# Interface edits in a minibinder designed against a Moraxella bovis DUF4065 protein

The starting design was an 80-residue minibinder, modelled lying across a DUF4065 domain-containing protein from Moraxella bovis. All structures and effects on binding described here came from structure prediction, not from laboratory tests.

Target sequence: MVSSIAVANQFIRLAKQDGKYLTPMQILKLVYIAHGWSYGFFNKPLIDDTIEAWKYGPVIPELYQTIKKYGNTEITQDISYPWLGIGNILNNNQLDDDQQKVVNFVYKKYGHFDGIQLSMLTHQNNTPWSEIFNPHSWGDVIPNHTIHKHYKQLYNQLVATYEQQHSNNQSTIH

Starting binder sequence: MLTEEEAIEKFIELMAKRGISYEVVLDEDGEPIVKSSNPDRPVFPAELVAKFIIDAKDDLADDSKSLFDRQEERRKRRRR

This is the structural model for those sequences.
């Protein structure tokens, strides 16, 4: 597992390579989605942060606390690590091959979505957020097993679609 | 007082300011959806868009606070 800041900085770097910048809302949602797809592709978590169900979708509170100072502006530089965790964060700021593959996949699929679009996507019915969110009690933890189950289903759908496209072009008439 | 139609229009204006074109169309069942001219962009039920914008109107208008800032101050939403 890596810090959510390390994952966020990889998204910032990928966006720069594409000639664009991301907003704090985009980064928060992309990091959450990458955590989900790490379970989908590899059955393991990406980040070690807690994830909570807030009114407008899932939030990583530790990452939010770090990036809220940017408000709604685009983030053009790597996010600095909190001073209090210098040695630990610096040692865990590199992604391995599988983690990088997940981040690359998520950036390709979701990186052009606006932060509001990402919030609405993760705020829908039949999502880990919708299973946990209680309008009378905000901020409940979204368990990793709930995220794992959802993104494994998405992975299975992705594989099924890919196999259909490569096995034949004829529609299967049932 | 914001109606569903006004909320959808605000969403379309908000997205347009960000260079993203959306319009309201009907799906095959006659249900209103919000769809972008770019097919890679997500499609949403118009009702979902309206409810989201109605709930988030004040939070989206405040340039000094994100949607998450309002939730962090969680007790302010129950101030009645």
């Amino acid at each position: 597992m890596v810090s959510s800041i390390a994952v966020a900085n990889q998204f910032i770097r990928l966006a720069k390579q594409d000639g664009k910048y991301l907003t704090p809302m985009q980064i928060l949602k992309l990091v959450y989605i990458a955590h989900g797809w790490s379970y989908g592709f590899f059955n393991k978590p990406l980040i070690d942060d807690t994830i909570e169900a807030w009114k407008y979708g899932p939030v990583i509170p530790e990452l939010y606390q770090t990036i809220k100072k940017y408000g709604n502006t685009e983030i053009t530089q790597d996010i600095s690590y909190p001073w209090l965790g210098i040695g630990n964060i610096l040692n865990n700021n590199q992604l391995d091959d599988d983690q990088q593959k997940v981040v690359n996949f998520v950036y390709k699929k979701y990186g052009h979505f606006d932060g509001i679009q990402l919030s609405m996507l993760t705020h829908q019915n039949n999502t880990p957020w919708s299973e946990i969110f209680n309008p009378h009690s905000w901020g409940d933890v979204i368990p990793n097993h709930t995220i794992h189950k959802h993104y494994k289903q998405l992975y299975n759908q992705l594989v099924a679609t890919y196999e259909q496209q490569h096995s034949n072009n004829q529609s299967t008439i049932h | 007082m914001l109606t569903e139609e006004e909320a959808i229009e605000k969403f379309i204006e908000l997205m347009a300011k960000r260079g993203i074109s959306y319009e309201v169309v009907l799906d095959e069942d006659g249900e209103p959806i919000v769809k972008s001219s770019n097919p890679d962009r997500p499609v949403f039920p118009a009702e979902l868009v309206a409810k989201f914008i109605i709930d988030a109107k004040d939070d989206l208008a405040d340039d000094s606070k994100s949607l998450f800032d309002r939730q962090e101050e969680r007790r302010k939403r129950r101030r009645r």

The binder's first two helices, a strand and nearby loops gathered around the target helix bearing Ile116, Gln117, Met120 and Leu121. Its second helix also reached target Tyr56, and its third lay against target Met25, Trp54, Tyr64 and Trp138. Each variant was made from, and compared with, the best design up to that point, called the parent sequence.

## 1. Binder position 22

The first variant had phenylalanine in place of Tyr22, a strand residue that hydrogen-bonded to target Gln117. Compared with the parent sequence, the edit was predicted to reduce affinity, and it was not kept. No reliable binding arrangement emerged. Phenylalanine retains the ring but lacks the hydroxyl, so the lost hydrogen bond was the likely cause.

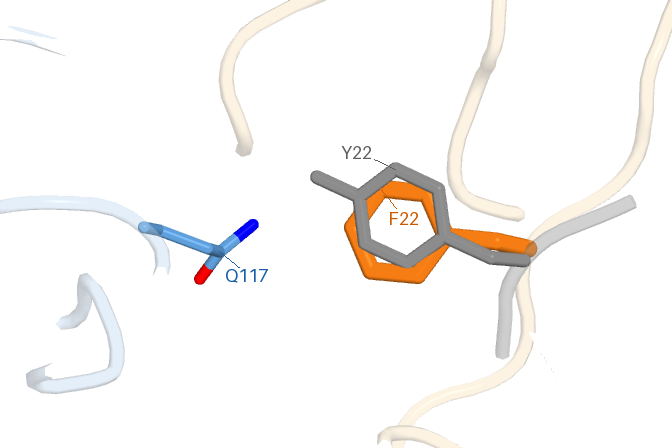
Phenylalanine in place of Tyr22 near target Gln117, with the old side chain gray, the new one orange and target residues blue, as in all close-ups. In every panel, a dashed line is a polar contact in that particular model; the discussion ignores those that don't recur across predictions.

## 2. Binder positions 22 and 44

Asparagine was put in place of both Tyr22, the partner of target Gln117, and Phe44, a loop residue resting on target Gln117, Met120 and Leu121. In terms of predicted binding, this made the binder far inferior to the parent sequence, which was retained. The complex could not be modelled with confidence. Asparagine may have been too short at one site and too polar at the other, but this variant could not separate the two.

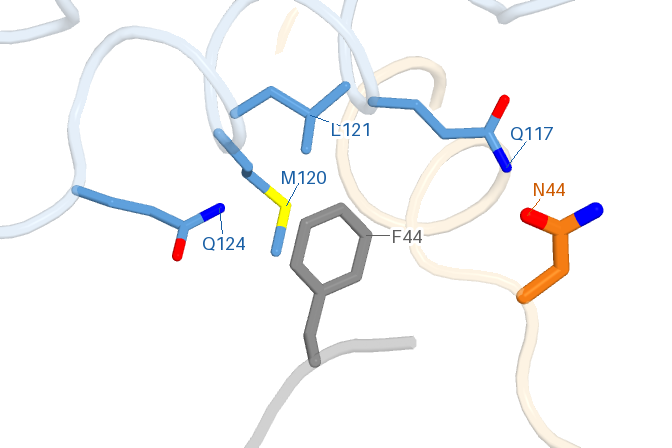
Asparagine in place of Phe44, overlaid on the earlier design's pose, with target Gln117, Met120 and Leu121.

## 3. Binder position 15

This variant carried arginine in place of Met15, which leaned on target Ile116 from the first helix. Predicted affinity decreased sharply relative to the parent sequence, and the edit was dropped. The binder had no dependable placement, plausibly because a charged group is costly to bury against isoleucine.

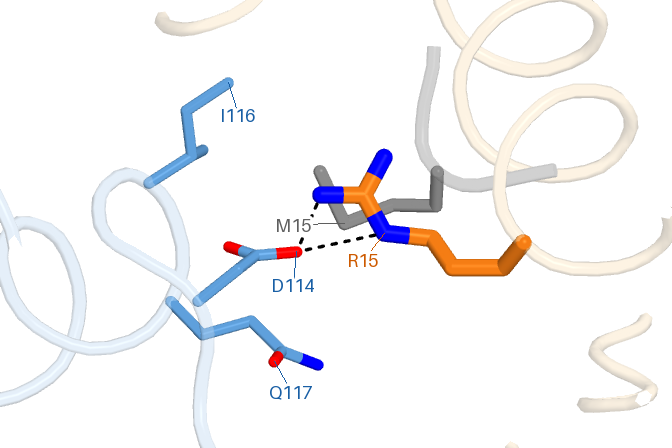
Arginine in place of Met15, with target Asp114, Ile116 and Gln117.

## 4. Binder position 49

Methionine was tried in place of Val49, a second-helix residue touching target Met120. The variant showed poorer predicted binding and was set aside. Met49 still met that residue, while binder Met15 reached target Gln117 and binder Ile20 left target Asp114. The longer side chain may have crowded its neighbors, although the contacts gave no clear explanation.

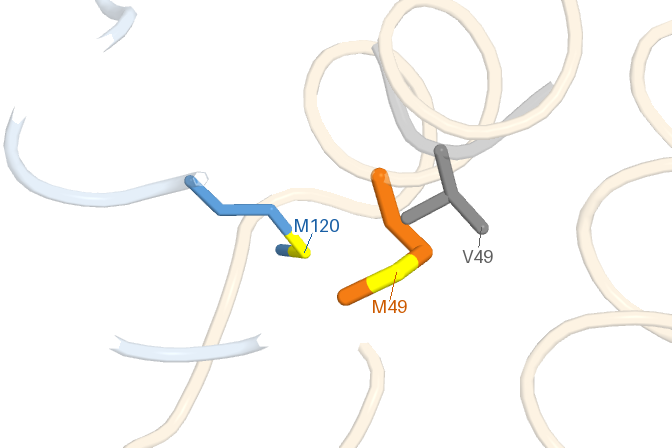
Methionine in place of Val49, beside target Met120.

## 5. Binder position 44

Asparagine in place of Phe44 was now the sole edit, removing the ring that covered target Gln117, Met120 and Leu121. The binder's modelled hold on the target was much weaker, and the parent sequence stood. No trustworthy pose was found. This edit therefore sufficed for a large loss, probably because a small amide cannot cover so nonpolar a patch.

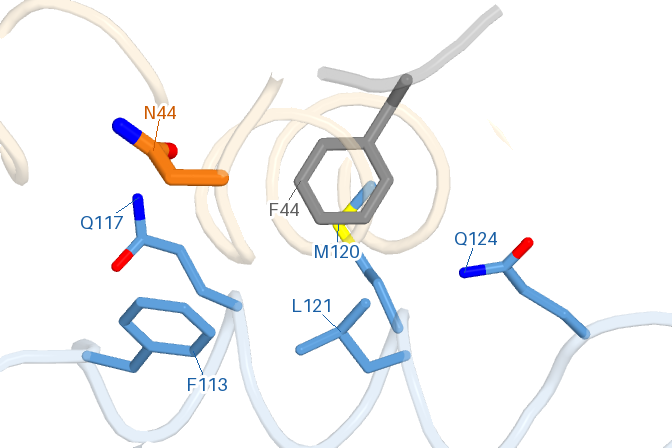
Asparagine in place of Phe44, overlaid on the earlier design's pose, with target Phe113, Gln117, Met120 and Leu121.

## 6. Binder position 44

Histidine in place of Phe44 offered a different ring to target Gln117, Met120 and Leu121. The computed association with the target was far weaker than in the parent sequence, and the edit was discarded. The binding geometry was again uncertain. Taken with asparagine, this suggested that the site needed hydrophobic bulk that a smaller, polar ring could not supply.

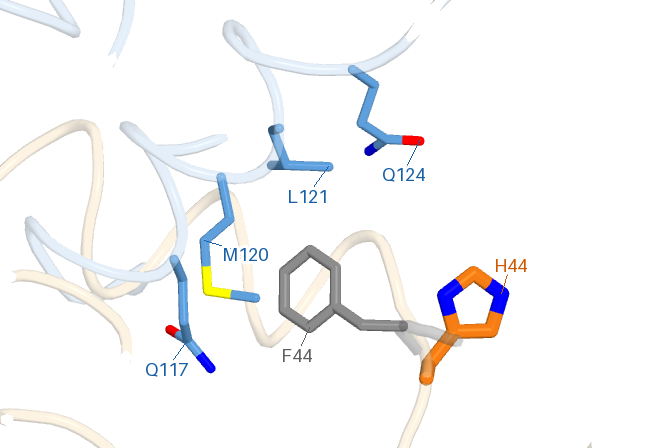
Histidine in place of Phe44, overlaid on the earlier design's pose, with target Gln117, Met120 and Leu121.

## 7. Binder positions 14 and 68

This variant combined phenylalanine in place of Leu14, which touched target Ile116, with leucine in place of Phe68, which sat on the third helix among target Met25, Leu28, Lys29, Trp54, Val59 and Tyr64. The pair was predicted to roughly preserve affinity and was not adopted. Phe14 stayed against Ile116, and Leu68 kept only Met25, Leu28 and Tyr64. Both sites may accept other hydrophobic residues, or a gain at one may have masked a loss at the other.

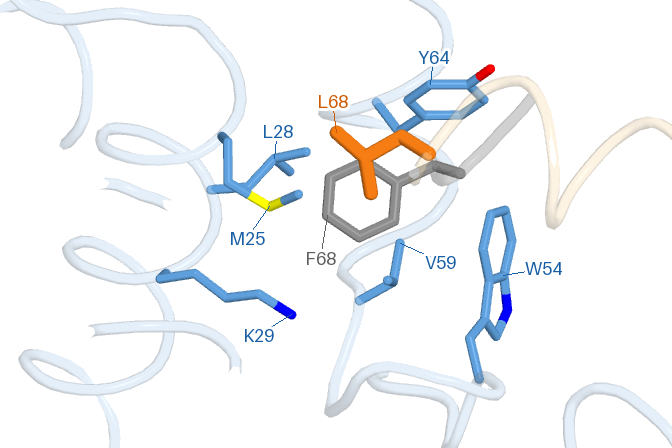
Leucine in place of Phe68, with target Met25, Leu28, Trp54 and Tyr64.

## 8. Binder position 66

Aspartate was placed at the position of Ser66, a loop residue that only grazed target Asn72. The edit presumably left the binder on par with the parent sequence, which was kept. Asp66 hydrogen-bonded to target Tyr64, and binder Arg79 formed a salt bridge with target Glu52. However, binder Glu72 lost its own hydrogen bond to Tyr64 and binder Phe44 left target Leu121, so gains and losses may have cancelled.

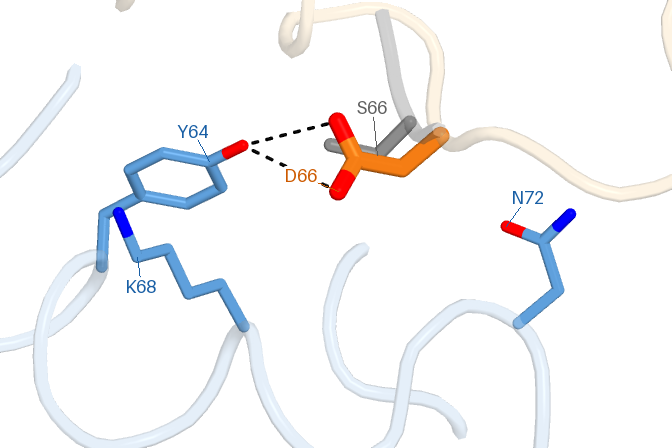
Aspartate in place of Ser66, with target Tyr64, Lys68 and Asn72.

## 9. Binder positions 41 and 52

The edits were lysine in place of Arg41 and leucine in place of Phe52. From a loop, Arg41 hydrogen-bonded to target Gln117 and the backbone of His112, while Phe52, on the second helix, lay against target Tyr56, Met120 and His123. Predicted affinity fell far below that of the parent sequence, and neither edit was kept. With no convincing complex to inspect, either the changed hydrogen-bonding group or the missing ring could have been responsible.

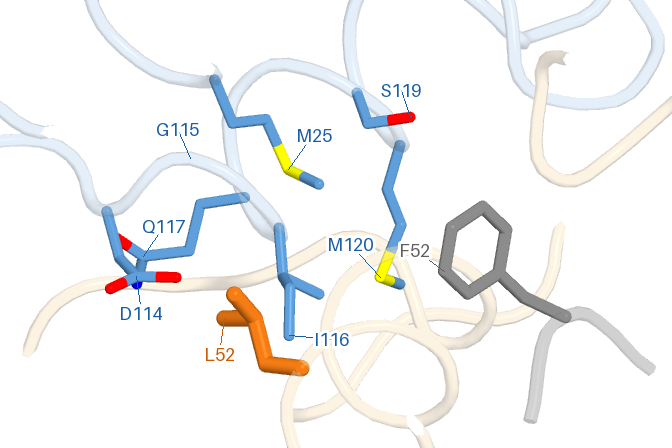
Leucine in place of Phe52, overlaid on the earlier design's pose, with target Ile116, Ser119 and Met120.

## 10. Binder positions 52 and 63

Leucine in place of Phe52, the neighbor of target Tyr56, Met120 and His123, was paired with histidine in place of Asp63, a loop residue in marginal contact with target Asn72. The variant showed much poorer computed binding and was rejected. Its position on the target was unresolved. Suspicion fell on Leu52, shared with the previous variant, although it had not been isolated.

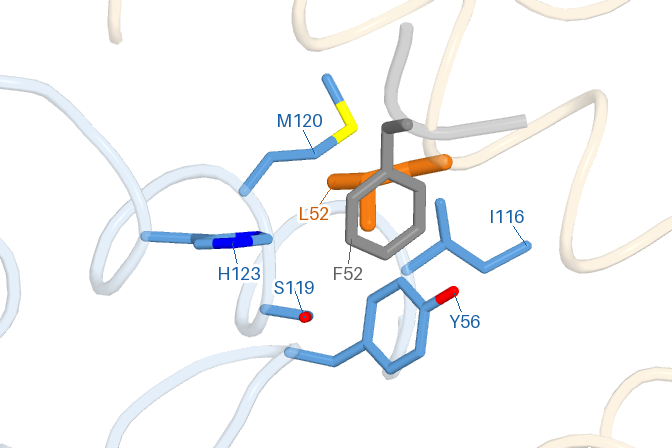
Leucine in place of Phe52, with target Tyr56, Met120 and His123.

## 11. Binder position 71

Glutamate was introduced in place of Gln71, a third-helix residue that touched target Trp54, Lys55, Tyr56 and Trp138 and hydrogen-bonded to the Lys55 backbone. The binder's predicted hold was stronger, and this variant became the parent sequence. Glu71 kept Trp54, Lys55 and the hydrogen bond but left Tyr56 and Trp138. Elsewhere, binder Phe68 reached target Tyr56, and the backbone of binder Lys65 bonded to target Asn72. A negative charge probably suited the vicinity of target Lys55, although no salt bridge was seen.

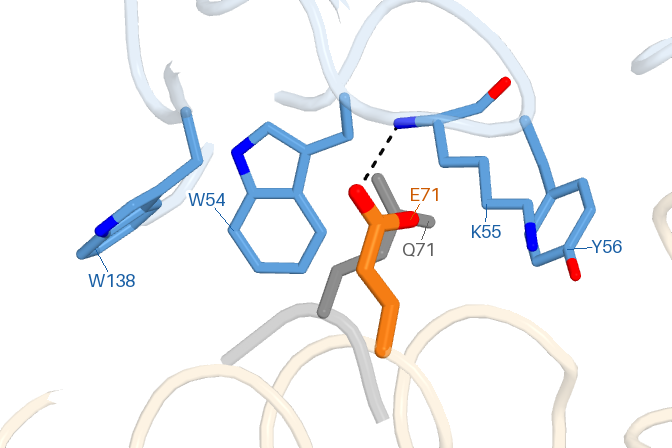
Glutamate in place of Gln71, with target Trp54, Lys55, Tyr56 and Trp138.

## 12. Binder position 21

The next edit was threonine in place of Ser21, a loop residue without lasting target contact. The modelled association was about as strong as in the parent sequence, and serine was retained. Thr21 also stayed clear of the target, which likely explained why an added methyl group mattered little.

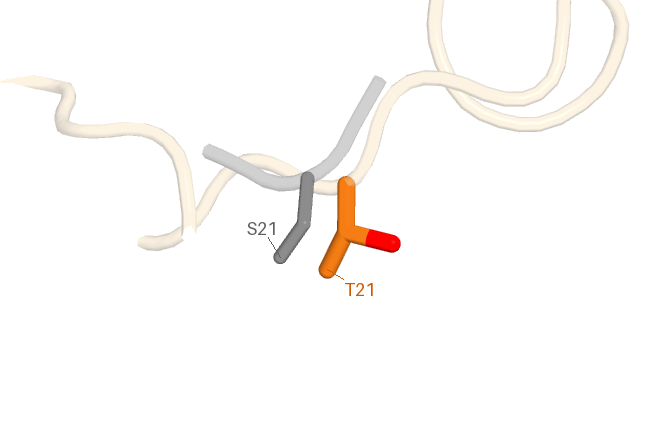
Threonine in place of Ser21, with no target residue near enough to be drawn.

## 13. Binder position 52

Leucine in place of Phe52 was examined alone. In the current parent sequence, the ring touched target Tyr56, Ser119, Met120 and His123. The edit was predicted to reduce affinity greatly and was not carried forward. Leu52 reached only Met120. Hydrophobicity alone seemed insufficient, since leucine did not span the gap between Tyr56 and His123, and this could also account for both earlier variants containing it.

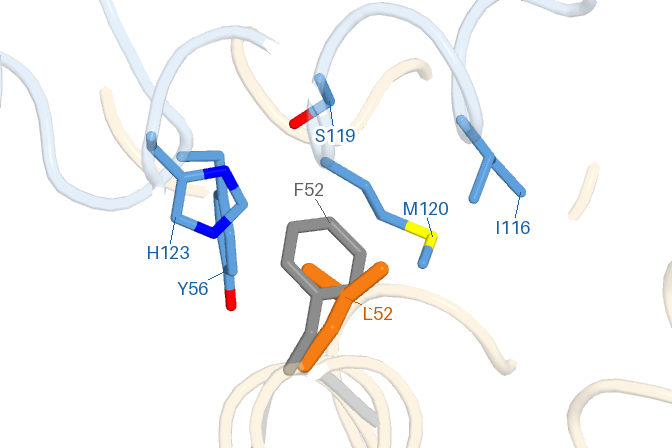
Leucine in place of Phe52, with target Tyr56, Ser119, Met120 and His123.

## 14. Binder positions 18 and 41

This variant had lysine in place of Arg18 and glutamine in place of Arg41. Arg18, on the first helix, formed a salt bridge with target Asp114 and touched Ile116, while Arg41 hydrogen-bonded to target Gln117 and the His112 backbone. In predicted binding, the variant was superior to the parent sequence and replaced it. Lys18 kept the salt bridge and Gln41 the bond to Gln117, but their contacts with Ile116 and His112 lapsed. The contacts did not explain the gain, and neither edit could be credited alone.

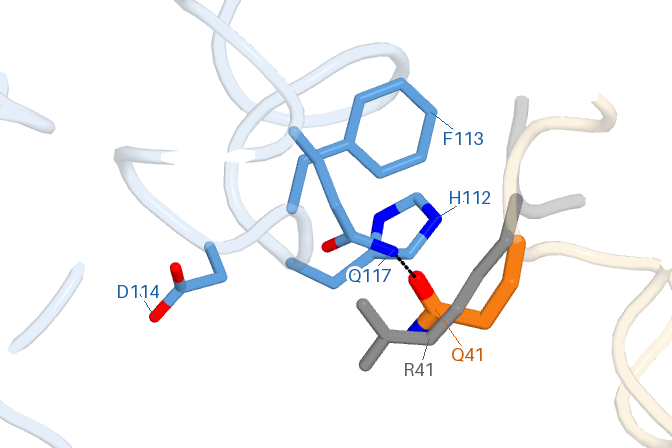
Glutamine in place of Arg41, with target His112, Phe113, Asp114 and Gln117.

## 15. Binder position 55

Alanine was tried in place of Asp55, a second-helix residue making backbone hydrogen bonds with target Lys55 and Tyr56. Predicted affinity roughly matched that of the parent sequence, which was left as it was. Ala55 made the same bonds, suggesting that the carboxylate had contributed little.

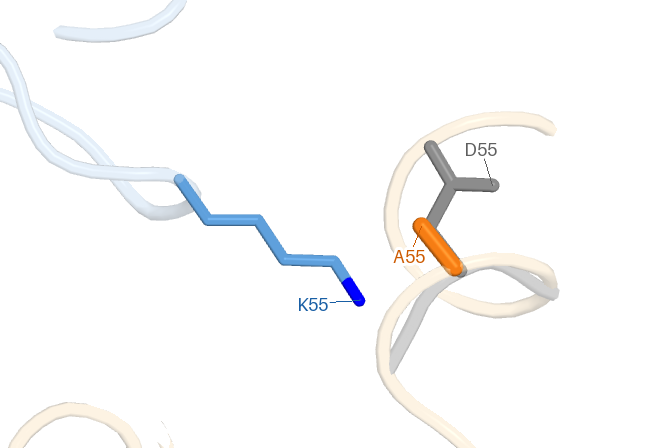
Alanine in place of binder Asp55, beside target Lys55.

## 16. Binder positions 14 and 75

Glutamate in place of Leu14, which touched target Ile116, was combined with phenylalanine in place of Arg75, which lay along target Trp54 and Trp138 from the third helix. The variant showed poorer modelled binding and was not pursued. Glu14 made no persistent contact, binder Met15 also left Ile116, and Phe75 kept only Trp138. Uncovering the isoleucine or removing a cation from beside the tryptophans could each have been costly.

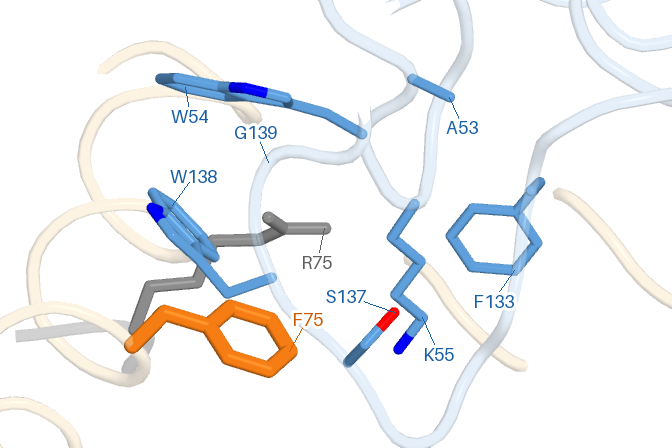
Phenylalanine in place of Arg75, with target Trp54, Lys55 and Trp138.

## 17. Binder position 48

Phenylalanine was put in place of Leu48, a second-helix residue touching target Gln124. The binder's computed hold was stronger, and the variant became the parent sequence. Phe48 extended over target Met120 and His123 as well as Gln124, while binder Phe52 traded target Ser119 for Ile116 and binder Val49 eased away from Met120. The broader ring probably covered surface that leucine had not reached.

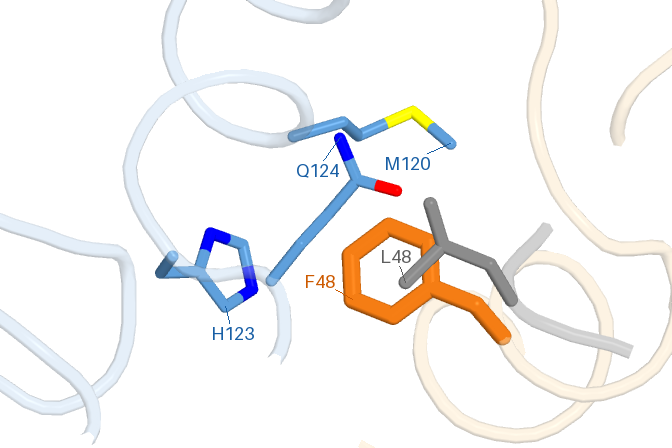
Phenylalanine in place of Leu48, with target Met120, His123 and Gln124.

## 18. Binder position 49

This variant had alanine in place of Val49, which now only brushed target Met120. The predicted association was about as strong as in the parent sequence, and valine stayed. Ala49 remained at the fringe of Met120, and binder Leu14 lost touch with target Ile116. Together with the earlier methionine variant, this suggested a site more tolerant of shrinking than of lengthening.

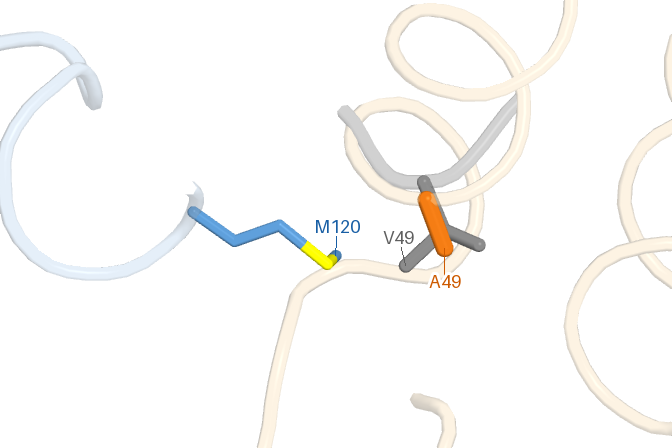
Alanine in place of Val49, beside target Met120.

## The resulting design

The best design overall was variant 17, with lysine in place of Arg18, glutamine in place of Arg41, phenylalanine in place of Leu48 and glutamate in place of Gln71. It was predicted to bind far better than the starting design, and its interface was modelled with confidence.

Final binder sequence: MLTEEEAIEKFIELMAKKGISYEVVLDEDGEPIVKSSNPDQPVFPAEFVAKFIIDAKDDLADDSKSLFDREEERRKRRRR

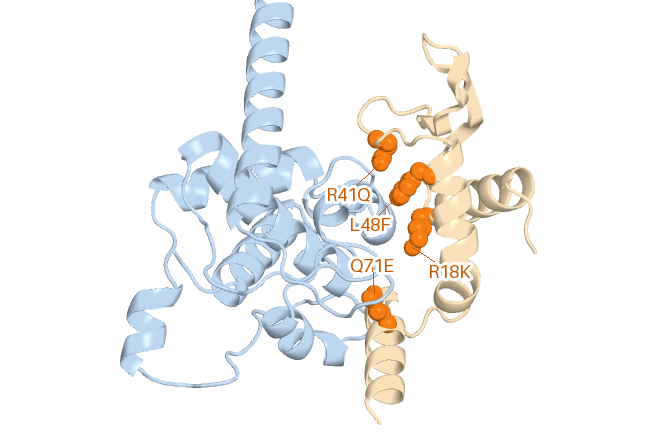
The whole final complex, with the target pale blue, the binder pale orange and side chains that differ from the start as orange spheres.

## What the predictions favored

Above all, the predictions favored aromatic cover for the target surface around Met120, supplied by binder Phe44, Phe48 and Phe52, the last also reaching target Tyr56. Target Ile116 appeared to suit nonpolar partners at binder positions 14 and 15. Beside these, the favored design hydrogen-bonded to target Gln117 through Tyr22 and Gln41, and paired Lys18 with target Asp114.

On the third helix, glutamate was preferred to glutamine at position 71, beside target Lys55. A hydrophobic residue at binder position 68 sat against target Met25, Leu28 and Tyr64, and binder Arg75 lay along target Trp54 and Trp138, although neither position was edited alone.

The predictions argued against polar residues at binder position 44, leucine at 52, arginine at 15, methionine at 49 and removal of the Tyr22 hydroxyl. The edits tried at binder positions 21, 55 and 66 made little predicted difference.